# Mutating a nanobody against a putative pterin-4-alpha-carbinolamine dehydratase

The target, a putative pterin-4-alpha-carbinolamine dehydratase: MSRLLTHEEIDRQLNDLPGWAVDGTQIVATFEAPDFPAAIRLVDEVALDAESMNHHPDIDIRWRSVRFVLSTHDQGGLTQLDVELAHQINQAADRIGAQPRG

The starting nanobody (VHH): AVQLQASGGGFVQPGGSLRLSCAASGFTFRLIHMGWFRQAPGKEREFVSYIFIRSGTPYYEDSVKGRFTISRDNSKNTVYLQMNSLRAEDTATYYCAAEAFDRAVGTLEDYWGQGTQVTVSS

Folding the sequences together gives this model.
């Protein structure tokens, strides 16, 4: 069963997730891609990861800036699924050359 | 549906080791992660360790880091928990748990195995 992570667990997990920050019951990150086509490729890469996990982010694209928001809605907070997808997003961003914007 | 079969519990002296196994079987599922929870008498069930099946990324409760190692064998849909340097406070019933995408339901579902007893005592 998925479980809600405590604030302390979330803080520890975020130490290994550059660019991600807690926002209420969510974690959020924004990435700056080299250009708009790269921003779209980042979203496509993340879509594959999200579908394979059946766990999906909110995505907002502004030109070459891509914002991701993660939470586990049916649990009302953050679970290990959110942390794992955040790692996959960071790995995809590294491959694309998109940089986290703090 | 997914069935989880846990094994490997037993009695061990402090400082000893045990290896738990949990095998997943069933139809029309894709495992997302598998892991272990434990429950001592009179206490709430607590997280021990997960491993994400596709990525292989492990996660551990702080009190077991450095002593326990979770691993997977995807060809057998099995995860293992190697428990070293066991202490009396590790005594508990250990439950295997999985989260899997069930294609028949179309959602992520949680599955639990039967508990296996681990007793660490002099």
């Amino acid at each position: 069963m998925s479980r809600l992570l405590t604030h302390e667990e979330i803080d520890r997990q975020l130490n290994d997730l550059p660019g991600w920050a807690v926002d209420g019951t969510q974690i959020v990150a924004t990435f700056e891609a080299p250009d708009f086509p790269a921003a779209i490729r980042l979203v496509d890469e993340v879509a594959l990861d999200a579908e394979s996990m059946n766990h999906h982010p909110d995505i907002d694209i502004r030109w070459r800036s891509v914002r991701f928001v993660l939470s586990t809605h049916d649990q009302g907070g953050l679970t290990q699924l959110d942390v794992e997808l955040a790692h996959q997003i960071n790995q995809a961003a590294d491959r694309i050359g998109a940089q986290p914007r703090g | 549906a997914v069935q989880l079969q846990a094994s490997g519990g037993g009695f061990v002296q402090p400082g000893g080791s045990l290896r738990l196994s949990c095998a997943a079987s069933g139809f029309t599922f894709r495992l997302i992660h598998m892991g272990w929870f434990r429950q001592a008498p009179g206490k709430e069930r607590e997280f021990v360790s997960y491993i994400f099946i596709r990525s292989g990324t492990p996660y551990y409760e702080d009190s077991v880091k450095g002593r326990f190692t979770i691993s997977r064998d995807n060809s057998k849909n099995t995860v293992y928990l190697q428990m070293n340097s066991l202490r009396a406070e590790d005594t508990a019933t250990y439950y295997c748990a999985a989260e899997a995408f069930d294609r028949a339901v179309g959602t992520l579902e949680d599955y639990w195995g039967q508990g296996t007893q681990v007793t660490v005592s002099s």

The site on the target combines helical residues (Arg12, Glu51 to Met53, Gln80, Leu81, Glu84 and Gln88) with loop residues (Met1 to Arg3, and Asn54). Numbering runs sequentially along each chain, with no antibody scheme applied. All structures and outcomes here are model predictions, untested by experiment.

Each mutant carries one binder mutation and is compared with the parent sequence, meaning the best design up to that point.

## Serine 55 to arginine

Changing serine 55 to arginine in CDR2 is predicted to impair binding. The serine hydrogen bonds to target Glu84. Arginine could in principle pair with that carboxylate, but the mutant has no reliable docking, so perhaps the long side chain does not fit where a short hydroxyl does.

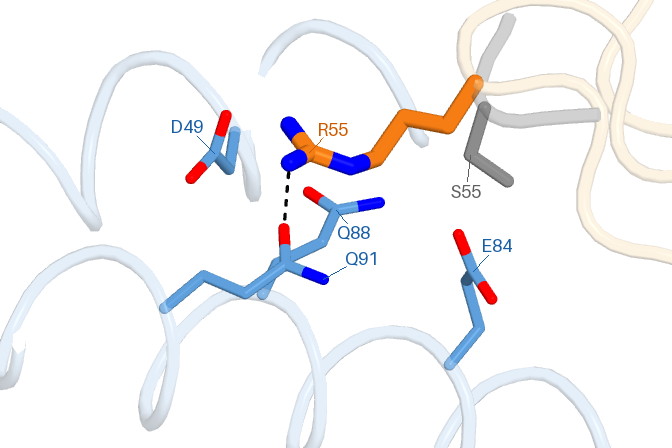
Serine 55 to arginine, with the old side chain in gray, the new one in orange, and target residues including Glu84 and Gln88 in blue. Each close-up shows one of several predicted models, with close polar atoms joined by dashes; the text counts only contacts that most of the models share.

## Arginine 30 to histidine

In CDR1, arginine 30 to histidine impairs predicted binding. Arg30 lies against target Ser52 and hydrogen bonds to its backbone. Histidine is shorter and may not reach, although the mutant's placement is too uncertain to confirm this.

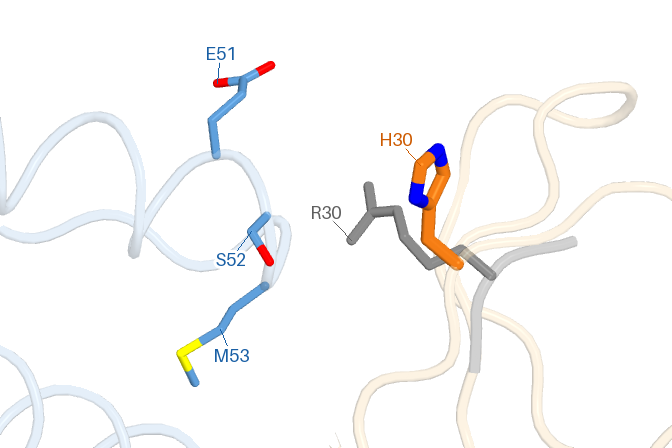
Arginine 30 to histidine, beside target Glu51, Ser52 and Met53.

## Glutamate 99 to arginine

Binding is predicted to suffer with glutamate 99 to arginine, in CDR3. Glu99 hydrogen bonds to target Ser2. Arginine reverses the charge and replaces an acceptor with a bulky donor, which may be why no dependable complex emerges.

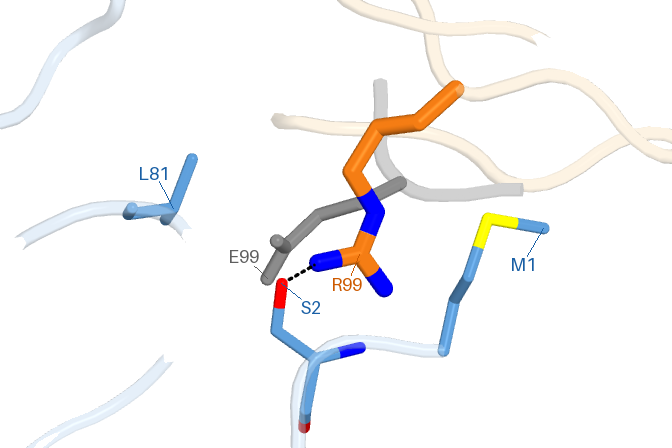
Glutamate 99 to arginine, with target Met1, Ser2 and Leu81.

## Phenylalanine 52 to tryptophan

Mutating phenylalanine 52 to tryptophan in CDR2 is predicted to impair binding. The phenyl ring rests on a target helix at Gln80, Leu81 and Glu84. Tryptophan is also aromatic, yet this mutant cannot be placed with confidence, suggesting that the larger ring is hard to accommodate.

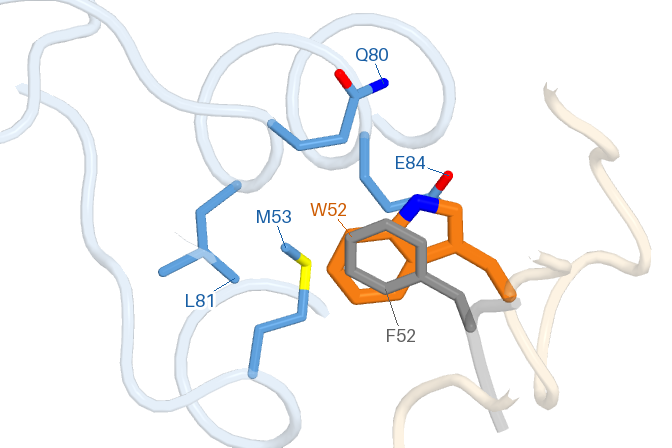
Phenylalanine 52 to tryptophan, among target Met53, Gln80, Leu81 and Glu84.

## Phenylalanine 52 to lysine

Phenylalanine 52 to lysine also impairs predicted binding. Target Glu84 offers a possible salt bridge, but no convincing binding mode appears. A flexible, charged chain is probably a poor substitute for a flat ring next to target Leu81.

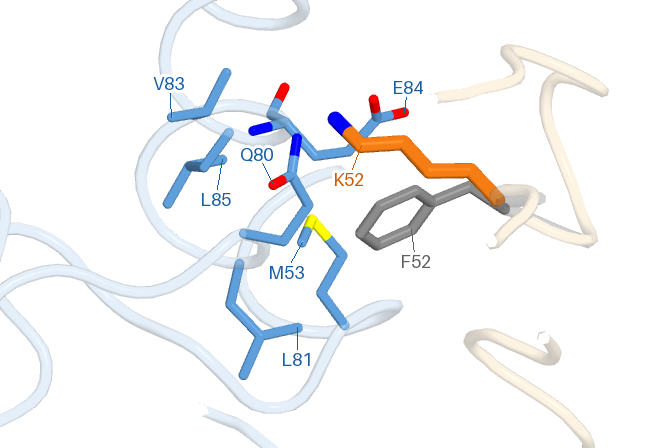
Phenylalanine 52 to lysine, overlaid on the parent's pose near target Met53, Gln80, Leu81 and Glu84.

## Phenylalanine 52 to serine

With phenylalanine 52 to serine, the prediction is again weaker binding. The docking is uncertain, but a small polar side chain would presumably leave bare the stretch of target helix that the ring covers.

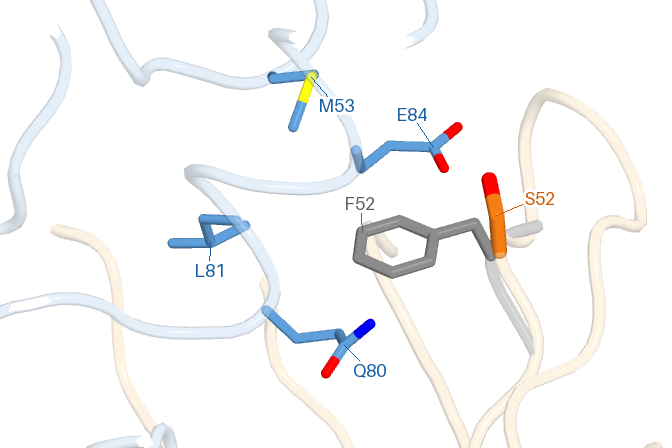
Phenylalanine 52 to serine, overlaid on the parent's pose with target Met53, Gln80, Leu81 and Glu84.

## Phenylalanine 52 to leucine

The phenylalanine 52 to leucine mutation is predicted to impair binding, so the starting design remains the parent sequence. Leucine keeps the hydrophobic character but still gives no trustworthy complex. Contact with target Gln80, Leu81 and Glu84 seems to depend on shape too.

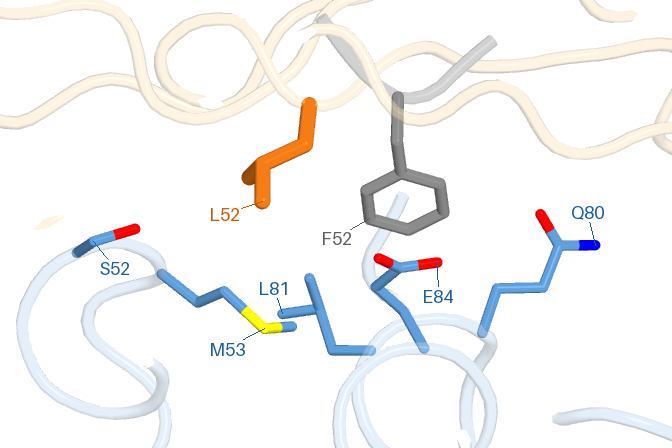
Phenylalanine 52 to leucine, near target Ser52, Met53, Gln80, Leu81 and Glu84.

## Leucine 108 to asparagine

In CDR3, leucine 108 to asparagine is predicted to improve binding greatly, and this mutant becomes the parent sequence. Leucine simply leans on target Asn54. Asparagine keeps that contact while hydrogen bonding to Asn54 and to the backbone of target Met53. The likely lesson is that this patch has polar groups that an amide can satisfy and a hydrocarbon of similar size cannot.

The other loops engage more closely as well. Binder Arg30 gains a hydrogen bond to the backbone of target Glu51, binder Phe52 reaches target Met53, and binder Arg54 settles against target Ser52.

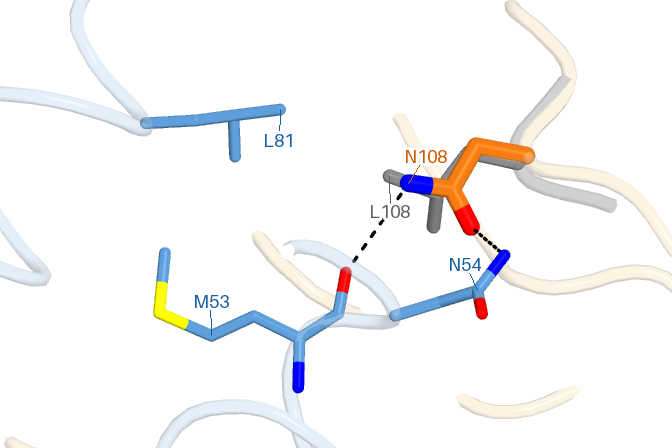
Leucine 108 to asparagine, beside target Met53, Asn54 and Leu81.

## Phenylalanine 52 to leucine, with Asn108

On the new parent sequence, phenylalanine 52 to leucine impairs predicted binding severely. Here the ring spans target Met53, Gln80, Leu81 and Glu84, and without it the nanobody has no well-defined placement. Asn108 apparently cannot compensate for losing that surface.

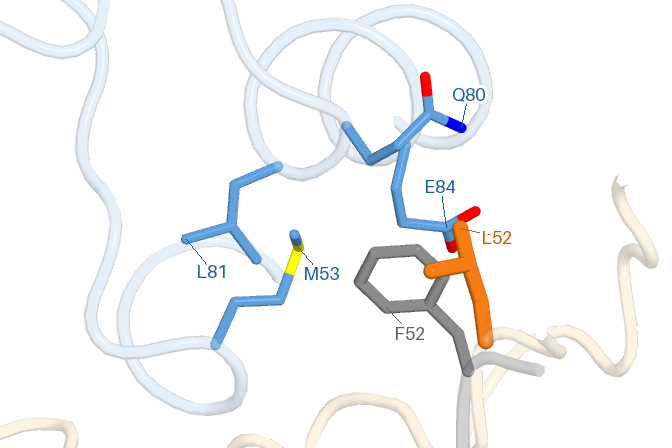
Phenylalanine 52 to leucine in the Asn108 background, with target Met53, Gln80, Leu81 and Glu84.

## Tyrosine 59 to glutamine

A large drop in predicted binding follows tyrosine 59 to glutamine, in CDR2. The tyrosine lies across target Gln13, Gln80 and Val83 and hydrogen bonds to Glu84. Glutamine manages only a hydrogen bond to target Gln13, which probably does little to replace the broad packing of a ring.

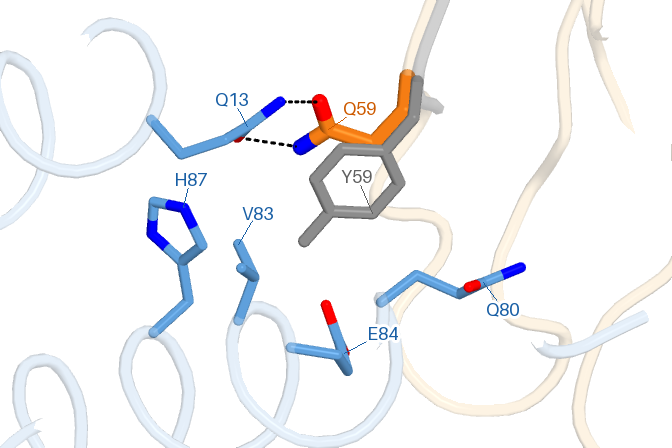
Tyrosine 59 to glutamine, with target Gln13, Gln80, Val83 and Glu84.

## Histidine 33 to alanine

Histidine 33 to alanine, in CDR1, is predicted to improve binding and is carried forward. The histidine touches target Met1, whereas alanine makes no persistent contact. Elsewhere, binder Glu99 now meets target Leu81, and binder Lys65 no longer sits close to the similarly charged target Arg12. Removing bulk may let the surfaces seat better, so the benefit looks indirect.

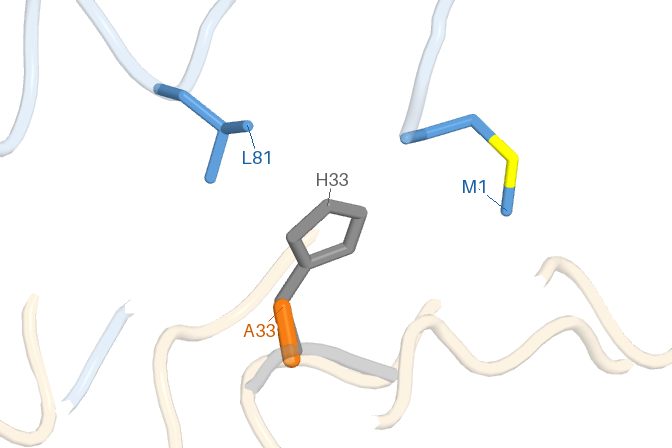
Histidine 33 to alanine, near target Met1 and Leu81.

## Tyrosine 50 to glycine

Predicted binding improves with tyrosine 50 to glycine in CDR2, which joins Ala33 and Asn108 in the parent sequence. The tyrosine presses on target Met1 and hydrogen bonds to its backbone, while glycine only grazes it. In exchange, binder Ala97 reaches target Met1 and binder Thr57 hydrogen bonds to target Glu84.

There are costs: binder Phe52 loses target Met53, binder Tyr59 loses target Val83 and its bond to Glu84, and binder Lys65 is back near target Arg12. One reading is that extra room for the target's N-terminus outweighs these, but the contacts alone do not settle it.

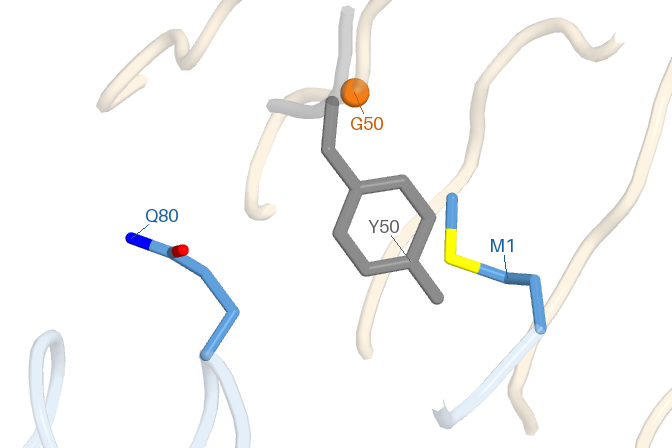
Tyrosine 50 to glycine, with target Met1 and Gln80.

## Asparagine 108 to leucine

Reverting asparagine 108 to leucine is predicted to impair binding sharply. The hydrogen bonds to target Met53 and Asn54 vanish, and leucine only brushes those residues and Leu81. Binder Asp110 also loses its bond to the backbone of target Ser2. The amide appears to matter just as it did before positions 33 and 50 were trimmed.

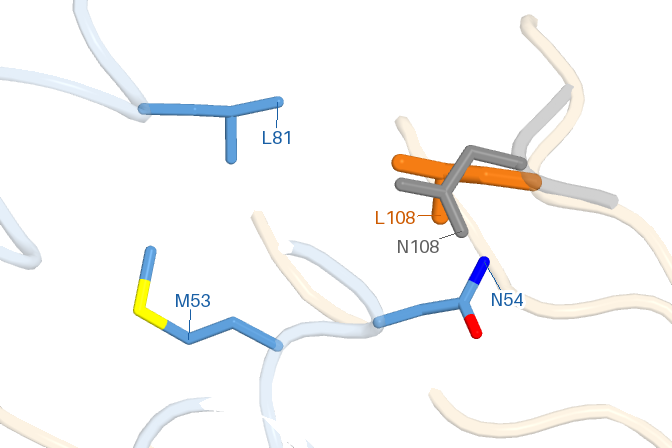
Asparagine 108 to leucine, beside target Met53, Asn54 and Leu81.

## Arginine 54 to histidine

In CDR2, arginine 54 to histidine impairs predicted binding. The arginine rests against target Ser52, which histidine hardly reaches. A short, mostly neutral ring may suit this spot less well than a long, positive chain.

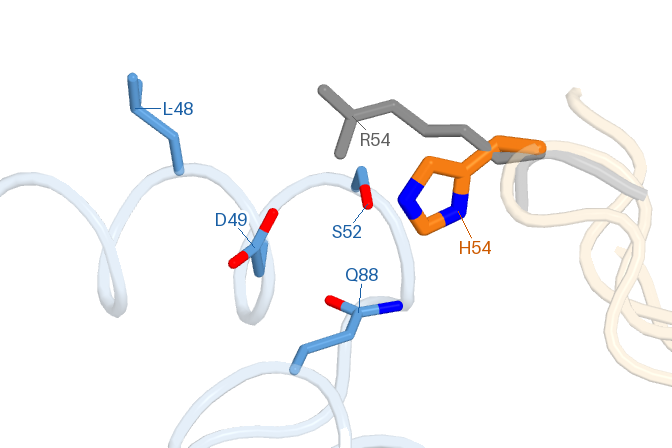
Arginine 54 to histidine, with target Leu48, Asp49, Ser52 and Gln88.

## Phenylalanine 101 to leucine

Phenylalanine 101 to leucine, in CDR3, leaves predicted binding about the same, and the parent sequence keeps Phe101. Either side chain sits against target Asn54, so this contact does not seem to require an aromatic ring.

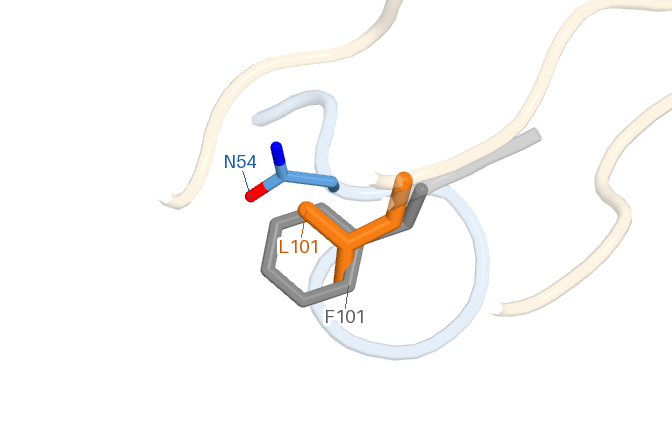
Phenylalanine 101 to leucine, next to target Asn54.

## Asparagine 108 to glutamine

Lengthening asparagine 108 to glutamine is predicted to impair binding. Glutamine still touches and hydrogen bonds to target Asn54, but misses the backbone of Met53. The bond from binder Asp110 to target Ser2 goes too. The extra methylene probably moves the amide out of register, and keeping part of the network would explain why the penalty is milder than with leucine.

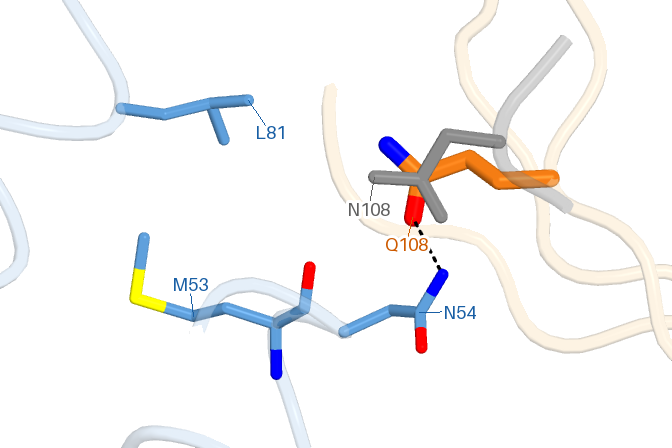
Asparagine 108 to glutamine, with target Met53, Asn54 and Leu81.

## Phenylalanine 52 to tyrosine

Binding is predicted to be far weaker with phenylalanine 52 to tyrosine. The ring still covers target Gln80, Leu81 and Glu84, and even adds hydrogen bonds to the backbone of Gln80 and Leu81. However, binder Asp110 loses its hold on target Met1 and Ser2. Accommodating the hydroxyl may shift the nanobody at the expense of CDR3, a reminder that new local bonds need not mean a better interface overall.

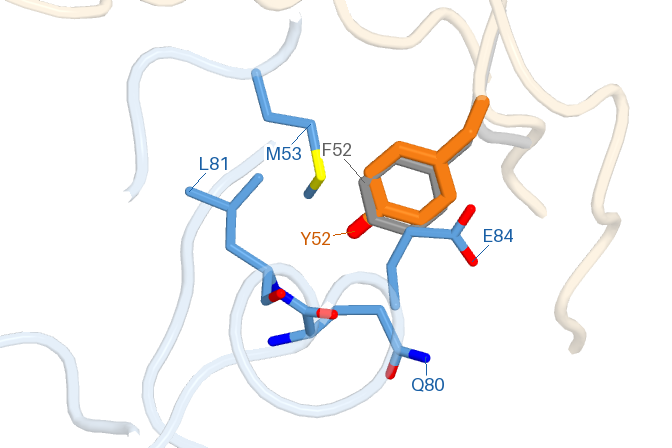
Phenylalanine 52 to tyrosine, among target Met53, Gln80, Leu81 and Glu84.

## Arginine 54 to lysine

Arginine 54 to lysine makes little difference to predicted binding, so Arg54 stays. Lysine, like histidine, retains only a glancing contact with target Ser52, so losing that packing cannot by itself explain the histidine result. Length or positive charge, which lysine shares with arginine, is the likelier requirement.

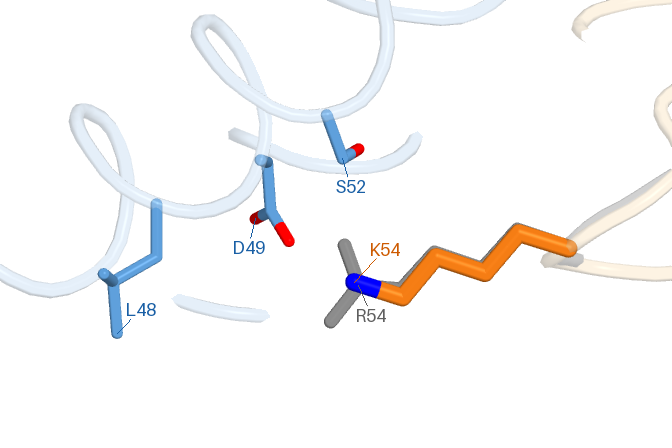
Arginine 54 to lysine, near target Leu48, Asp49 and Ser52.

## Serine 55 to glycine

Changing serine 55 to glycine is predicted to impair binding heavily, and the parent sequence is kept. The hydrogen bond to target Glu84 disappears and glycine makes no lasting contact, although binder Glu99 gains a bond to target Ser2. Glycine may also loosen CDR2. Taken with the arginine mutant, this suggests a need for a small hydrogen bond donor.

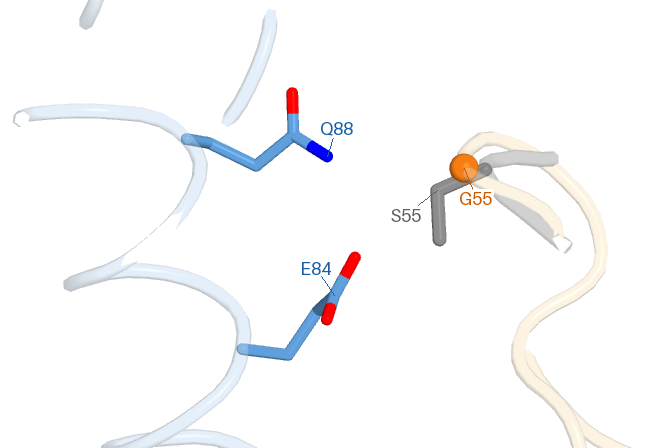
Serine 55 to glycine, with target Glu84 and Gln88.

## The resulting design

The best design combines histidine 33 to alanine, tyrosine 50 to glycine and leucine 108 to asparagine, and is predicted to bind far better than the starting nanobody.

Its sequence: AVQLQASGGGFVQPGGSLRLSCAASGFTFRLIAMGWFRQAPGKEREFVSGIFIRSGTPYYEDSVKGRFTISRDNSKNTVYLQMNSLRAEDTATYYCAAEAFDRAVGTNEDYWGQGTQVTVSS

The modelled interface is a confident one. Alongside the CDR contacts, framework residues Phe37 and Phe47 lie against target Arg3, and binder Asp62 forms a salt bridge with target Arg12, though no mutant tests these positions.

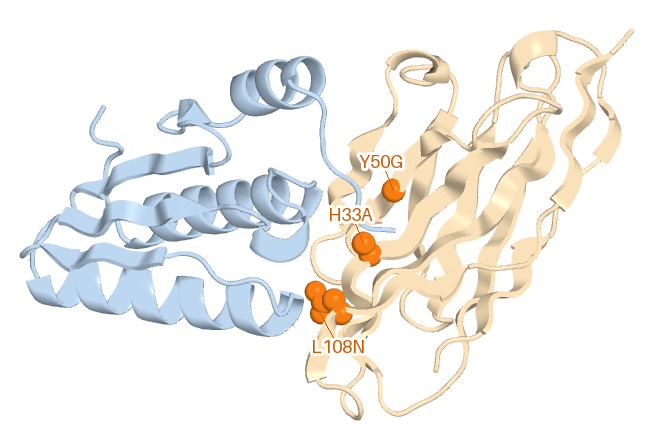
The whole final complex, with the target in pale blue, the binder in pale orange and the side chains that differ from the start as orange spheres.

## What this target wants from a binder

Against the target helix bearing Gln80, Leu81 and Glu84, the predictions favor phenylalanine at binder position 52, serine at 55 to bond with Glu84, and tyrosine at 59 for packing. At target Met53 and Asn54, they favor the short amide of asparagine at binder position 108. Around target Met1 they favor small side chains at binder positions 33 and 50, probably to leave room. Elsewhere the binder has some latitude, with arginine or lysine at 54 and phenylalanine or leucine at 101.

The predictions argue against every tested replacement for binder Phe52, even tyrosine, and against leucine or glutamine at 108, glycine or arginine at 55, glutamine at 59, histidine at 30 or 54, and charge reversal at 99. At the sensitive positions, they favor a side chain of the exact size and reach over one that is merely similar in chemistry.